Nanobody variants against a STAS domain-containing protein

The target is a STAS domain-containing protein from Geodermatophilaceae.

Target sequence: MMLSETVDLRFGVIRARGHLTAQGADLLRGTADSLRGSGHSRVVLDLGGVRAADASGLDVLRALRDDFAEDGGELVVQHLARLTAEPV

Starting nanobody, numbered sequentially along the chain: QVQLVESGGGMVQPGGSLRLSCAASGFSFEYRLMSWVRRAPGKGPEWVSYIYPGDGRALYADSVKGRFTISRDNAKNTLYLQMNSLKPEDTALYYCARGGTRFYKARYWGQGTQVTVSS

Computed backbone of the complex, before any changes:
Amino acid sequence: MMLSETVDLRFGVIRARGHLTAQGADLLRGTADSLRGSGHSRVVLDLGGVRAADASGLDVLRALRDDFAEDGGELVVQHLARLTAEPV
Amino acid sequence: QVQLVESGGGMVQPGGSLRLSCAASGFSFEYRLMSWVRRAPGKGPEWVSYIYPGDGRALYADSVKGRFTISRDNAKNTLYLQMNSLKPEDTALYYCARGGTRFYKARYWGQGTQVTVSS
Repeated sequence: MMLSETVDLRFGVIRARGHLTAQGADLLRGTADSLRGSGHSRVVLDLGGVRAADASGLDVLRALRDDFAEDGGELVVQHLARLTAEPV
Repeated sequence: QVQLVESGGGMVQPGGSLRLSCAASGFSFEYRLMSWVRRAPGKGPEWVSYIYPGDGRALYADSVKGRFTISRDNAKNTLYLQMNSLKPEDTALYYCARGGTRFYKARYWGQGTQVTVSS
């Protein structure tokens, strides 16, 4: 199961689809870093198309958001809350 | 608190090899992008390499591709840089960093370990 993405270069938006694993979060990190390098200090990560996420993927994604804030940028993550419900 | 402690630097002749280590503590190392940055005498910081936390995908500056290999051991919270075929131009203070890419500077750095390549 893989994560895929589309990028809106005009507005700095990444739309993710599929399954968010640690590997998928790495892919999103690379795309977000590239958008920042092209001049987007604010990057939007839209997870609306993500069907499932594992704990490792969510942890890497949260660390990415923290890294962006520490670097003086902004990563806005949309639809994250629906993926963080605890499985029991 | 975040701590990054580099080691393994030294003097080596051209063509030689060194392996740098960076002991990390105070954060969840396994979830963080980690990087090596170097500062040559009289120059600003130069990004060398970084490694992703997920599958360990690595990227390298063109000047070190094919000669340097970054790796990580999440069980030991340790980042490594294997440096082969060293050249005098690799002489620098090498820093371990949390975050940072070829596009953005990291905020958390170690104290550095000196690498000197000369005859």

Every structure and binding effect here is a computed estimate, presumably reasonable but not measured.

1. Q: The starting nanobody is the first reference. Its P53, in CDR2, rests against target V60. What does P53A do? A: Predicted affinity is about the same, so the reference stays. Alanine only grazes target D26 and V60, and binder Y31 loses contact with V60, suggesting that this packing contributes little here.

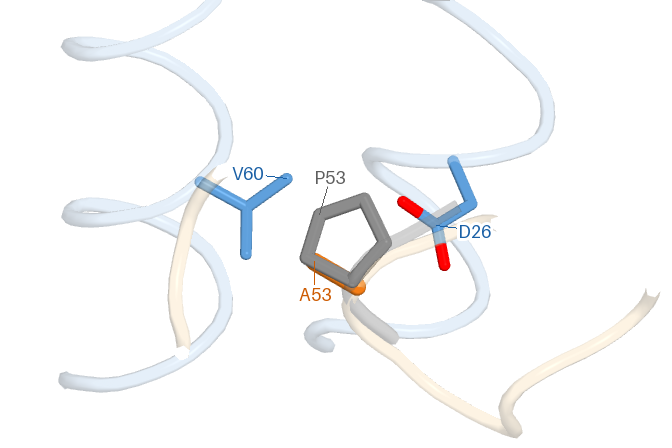
P53A near target D26 and V60, with the old side chain gray, the new one orange and target residues blue. These views use one predicted model apiece and draw its polar contacts as dashes; the text counts only contacts that most of the models share.

2. Q: Binder R32, in CDR1, touches target A63 and forms a salt bridge with D67. Binder D55, in CDR2, touches target Q23 and has a backbone hydrogen bond to the similarly charged D26. How does R32D with D55N fare? A: The pair is predicted to bind worse, with no reliable placement on the target. Putting an acid opposite target D67 may outweigh any benefit of neutralizing binder D55, but the effects are not separated.

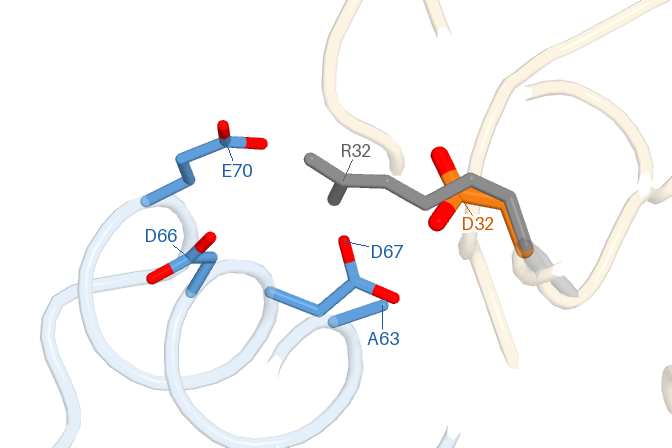
R32D overlaid on the reference pose, with target A63, D66, D67 and E70.

3. Q: Binder F103, in CDR3, lies against target D33, S34 and G37. What follows from F103M? A: The mutation is expected to hurt. The binding mode becomes uncertain, perhaps because flexible methionine covers this stretch of helix less well than a flat ring.

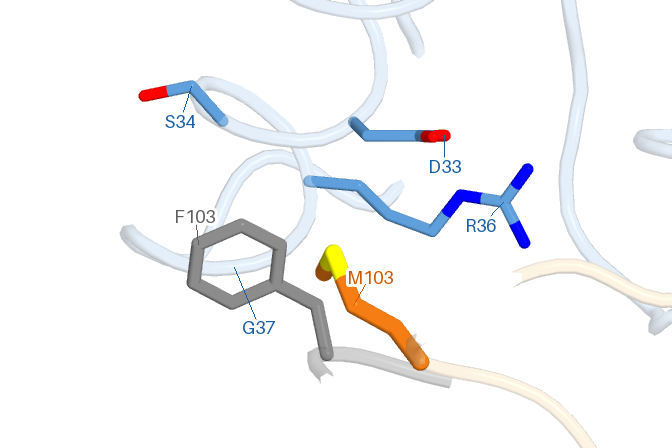
F103M beside target D33, S34, R36 and G37.

4. Q: In CDR3, binder Y104 contacts target R36 and hydrogen-bonds to its backbone, while binder R107 just reaches target E70. What happens with Y104V and R107N? A: The calculation disfavors the pair and settles on no clear arrangement. Valine lacks a hydroxyl and asparagine lacks a positive charge, and either loss could matter.

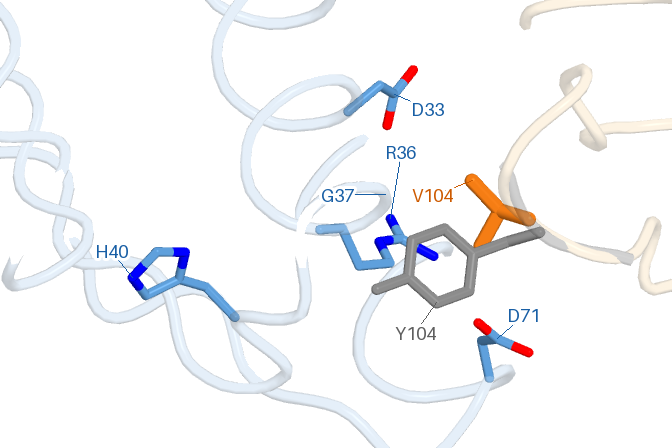
Y104V among target D33, R36, G37, H40 and D71.

5. Q: Binder R32 meets target A63 and pairs with D67. What is the effect of R32Y? A: Predicted affinity falls, and the model cannot place the nanobody reliably. Tyrosine cannot form a salt bridge, so this acidic part of the target probably prefers a positive side chain.

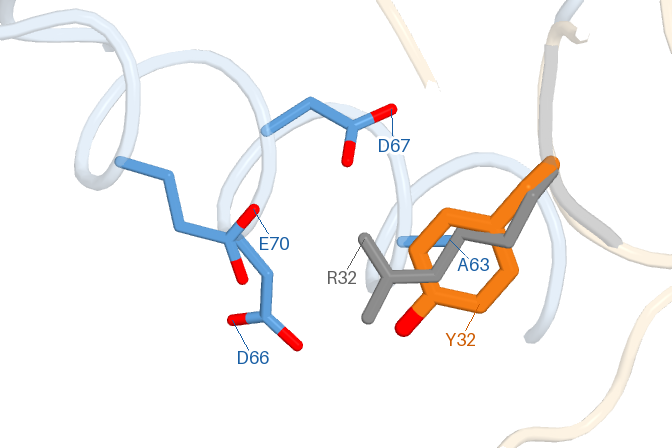
R32Y superimposed on the reference pose, near target A63, D66, D67 and E70.

6. Q: Binder R107 makes only glancing contact with target E70. How does R107F compare? A: It is predicted to destabilize the complex, leaving no trustworthy geometry. So slight a contact hardly explains this, although longer-range attraction between arginine and the target's acids may contribute.

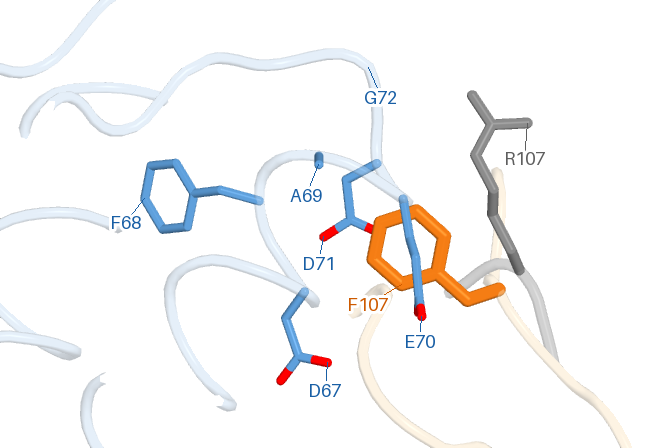
R107F overlaid on the reference pose, near target D67, E70 and D71.

7. Q: Binder Y104 leans on target R36 and bonds to its backbone. What does Y104R do? A: The variant is predicted to bind worse. Its contacts are uncertain, but a long, positive side chain may sit poorly beside the positive target R36.

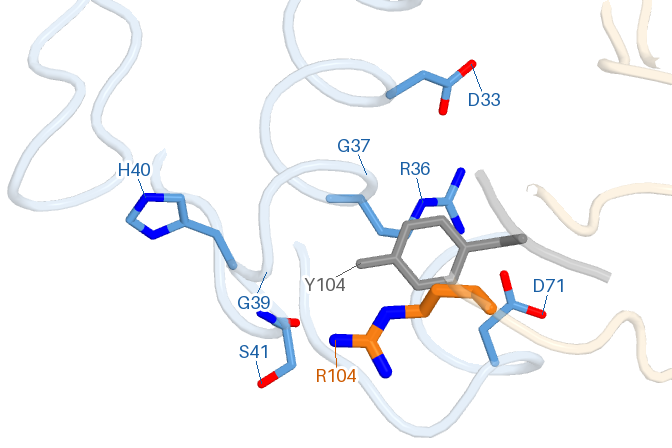
Y104R with target residues including D33, R36 and D71.

8. Q: Binder L33, in CDR1, contacts target R29, and binder G56, in CDR2, brushes target D26. What comes of L33E with G56K? A: Together they are expected to hurt, and no dependable complex emerges. Although both new charges look complementary to the target, losing leucine's packing or glycine's backbone freedom may cost more than they offer.

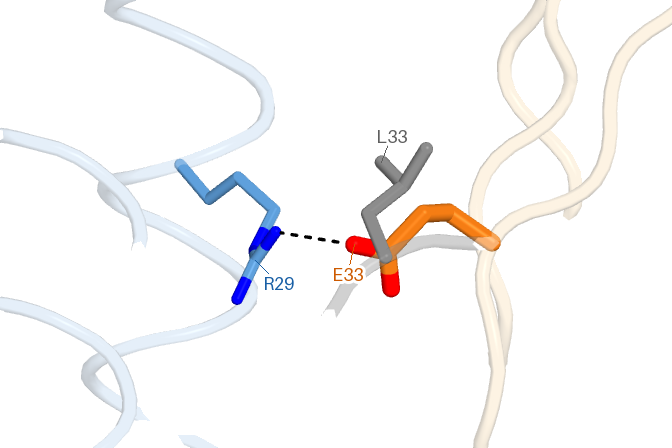
L33E beside target R29.

9. Q: Binder R32 contacts target A63 and D67, while binder Y52, in CDR2, lies against target D26 and R29. How does R32Y with Y52P fare? A: Predicted affinity drops, and the docking is unresolved. R32Y is already disfavored alone, so any further cost of replacing a broad ring with backbone-constraining proline is unknown.

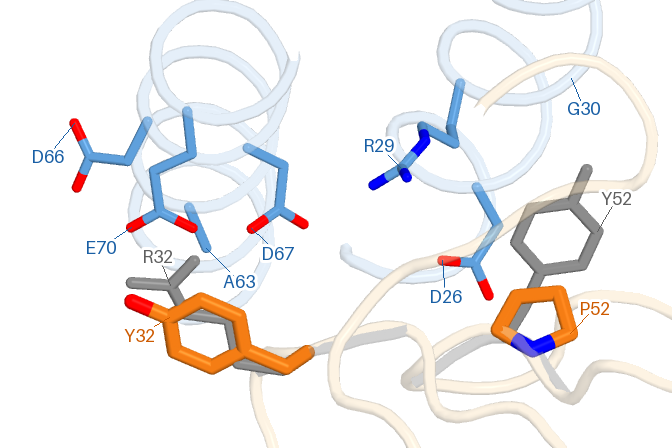
R32Y and Y52P overlaid on the reference pose, with target residues including D26, R29, A63 and D67.

10. Q: Binder D55 touches target Q23 and has a backbone hydrogen bond to D26, with the two acids close together. What does D55T do? A: It is predicted to bind far better and becomes the reference. Threonine keeps the Q23 contact and backbone bond, adding packing and another hydrogen bond with target D26. Binder G54 also gains a backbone hydrogen bond to target Q23. The likely reason is that a neutral hydrogen-bond donor replaces a repelling charge.

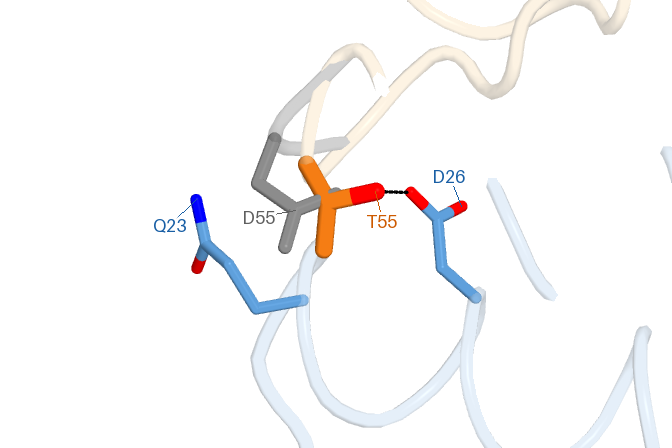
D55T beside target Q23 and D26.

11. Q: Binder R98, in CDR3, forms a salt bridge with target E70. In the new reference, binder Y104 hydrogen-bonds to target D33 and contacts D33 and D71. What happens with R98T and Y104E? A: The calculation strongly disfavors the pair and gives no credible placement. Removing a salt bridge and setting an acid among target acids are both plausible causes.

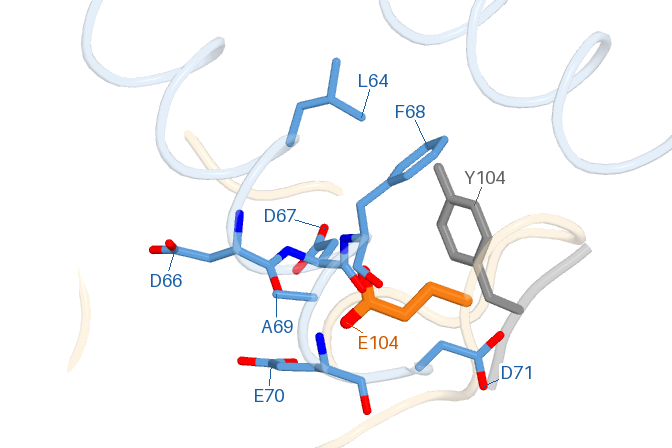
Y104E superimposed on the reference pose, near target D67, F68, E70 and D71.

12. Q: Binder P53 sits against target V60. What is the effect of P53H? A: Predicted affinity falls sharply, and the interface is no longer well defined. Since alanine is tolerated in round 1, histidine is probably too bulky for this spot.

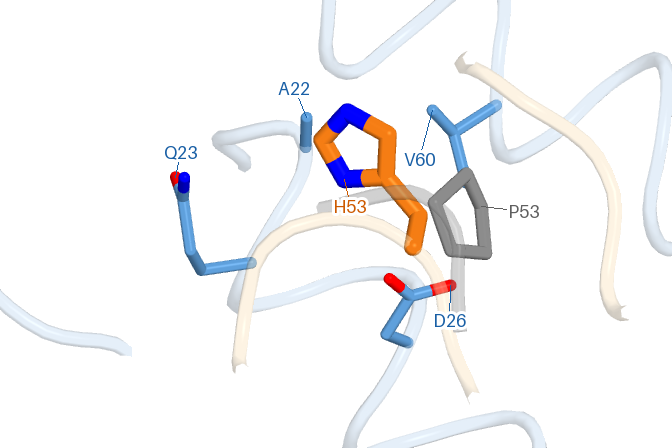
P53H among target A22, Q23, D26 and V60.

13. Q: Binder Y104 contacts target D33 and D71, hydrogen-bonding to D33. How does Y104H compare? A: It is predicted to stabilize the complex and joins D55T in the reference. Histidine keeps the hydrogen bond and nestles against target R36, F68 and D71. Binder K105 gains a backbone hydrogen bond to target D71, while binder F103 loses touch with target S34. The smaller ring may let CDR3 fit more snugly.

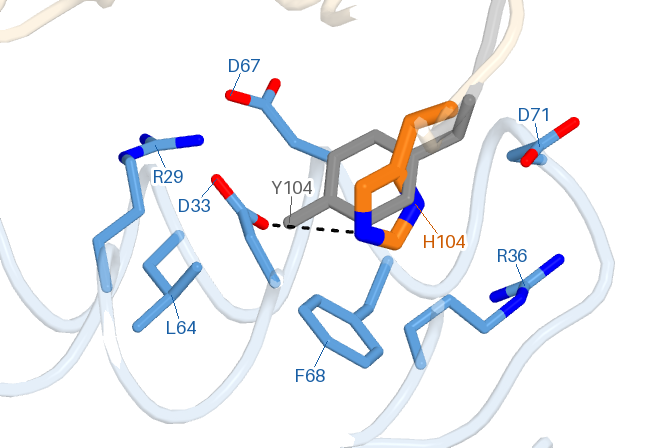
Y104H with target residues including D33, R36, F68 and D71.

14. Q: Binder G56 scarcely reaches target D26. What follows from G56Y? A: The variant is predicted to bind far worse, with no reliable orientation. The original contact explains little, but the CDR2 turn may need a backbone shape that glycine adopts most easily.

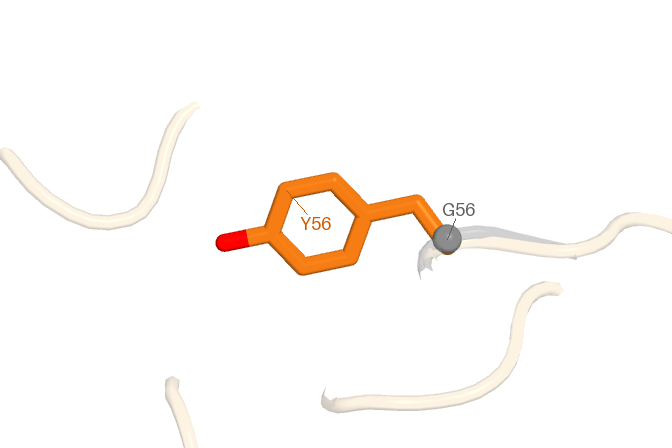
G56Y overlaid on the reference pose, with no target residue near enough to draw.

15. Q: Binder F103 now rests on target D33 and G37. What does F103Y do? A: Predicted affinity is essentially unchanged, and the reference keeps phenylalanine. Tyrosine touches target D33, S34 and G37, and binder G99 gains a backbone hydrogen bond to target R29. The shared ring seems to matter more than these added contacts.

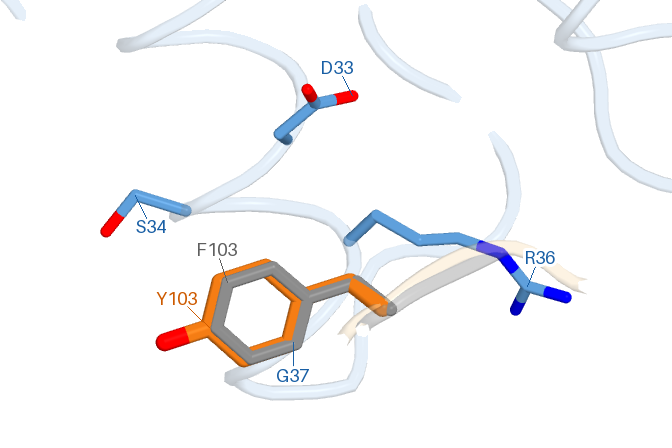
F103Y beside target D33, S34, R36 and G37.

16. Q: Binder Y31, in CDR1, lies across target S56, D59 and V60 and hydrogen-bonds to D59. Binder Y52 covers target D26, R29 and G30. What comes of Y31N with Y52K? A: The pair is expected to hurt greatly, and its contacts cannot be assigned with confidence. Lost aromatic packing against the helices is a likely cause, though neither mutation is tested alone.

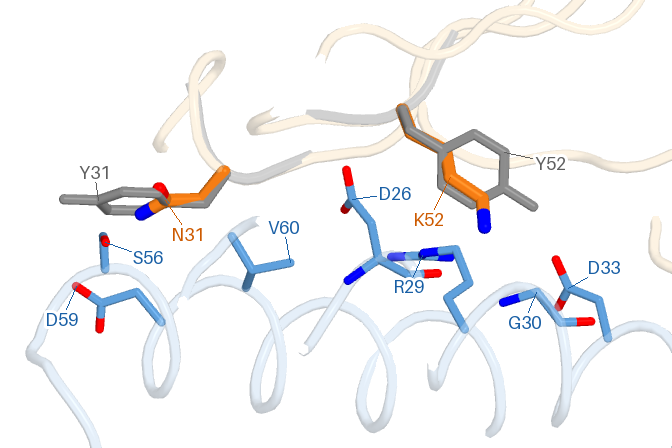
Y31N and Y52K overlaid on the reference pose, near target D26, R29, G30, S56, D59 and V60.

17. Q: Binder Y31 contacts target S56, D59 and V60, with a hydrogen bond to D59. Binder H104 hydrogen-bonds to target D33 and touches R36, F68 and D71. How does Y31F with H104T fare? A: Predicted affinity rises, and both mutations enter the reference. Both hydrogen bonds disappear, but phenylalanine keeps the ring's packing and threonine still meets target R36 and D71. Binder T101 gains contact with target D33, and binder F103 regains S34. Closer CDR3 packing may compensate, though neither mutation can be credited separately.

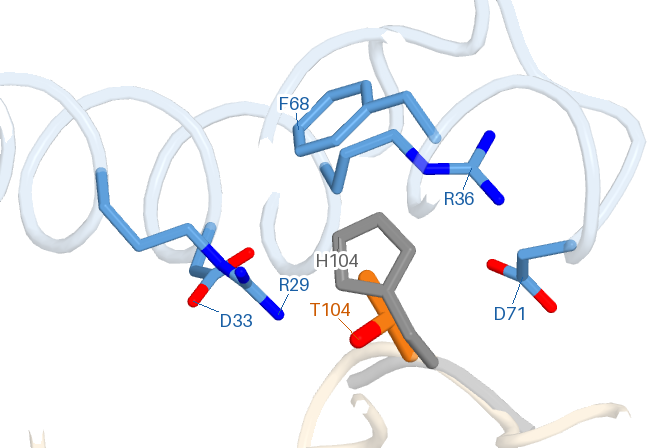
H104T among target R29, D33, R36, F68 and D71.

The best design overall carries Y31F, D55T and Y104T, and is predicted to bind far better than the start, with a confidently modelled interface.

Final sequence: QVQLVESGGGMVQPGGSLRLSCAASGFSFEFRLMSWVRRAPGKGPEWVSYIYPGTGRALYADSVKGRFTISRDNAKNTLYLQMNSLKPEDTALYYCARGGTRFTKARYWGQGTQVTVSS

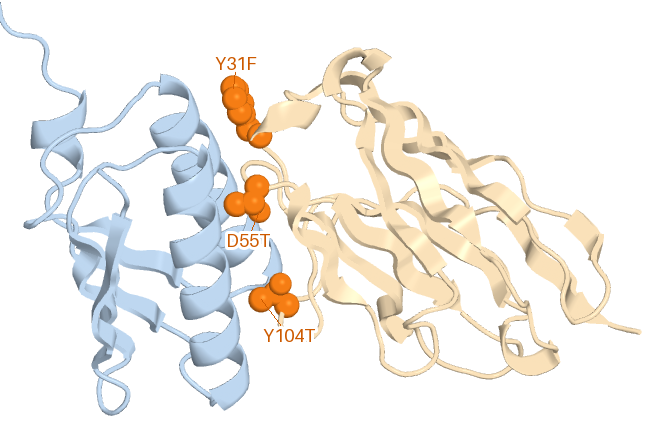
The whole final complex, with the target pale blue, the binder pale orange and side chains that differ from the start as orange spheres.

The predictions favor a binder that suits this target's largely acidic helices. The clearest preference is for neutral, hydrogen-bonding threonine over aspartate at binder position 55, facing target D26. Positive side chains appear to suit positions 32 and 98: in the final model, binder R32 forms salt bridges with target D66 and D67, and binder R98 with target E70, although R98 is never changed alone. Arginine is also favored over phenylalanine at binder position 107, near target E70.

For packing, the predictions favor an aromatic ring at binder position 103, over target D33, S34 and G37. Paired mutations suggest the same for position 31, over target S56, D59 and V60, and position 52, over target D26 and R29. At binder position 104, beside target R36 and D71, they favor a compact polar residue: histidine, or threonine alongside Y31F.

The calculations argue against placing acids opposite the target's acids, putting arginine at binder position 104, or crowding CDR2, where they favor proline or alanine at position 53 and glycine at position 56.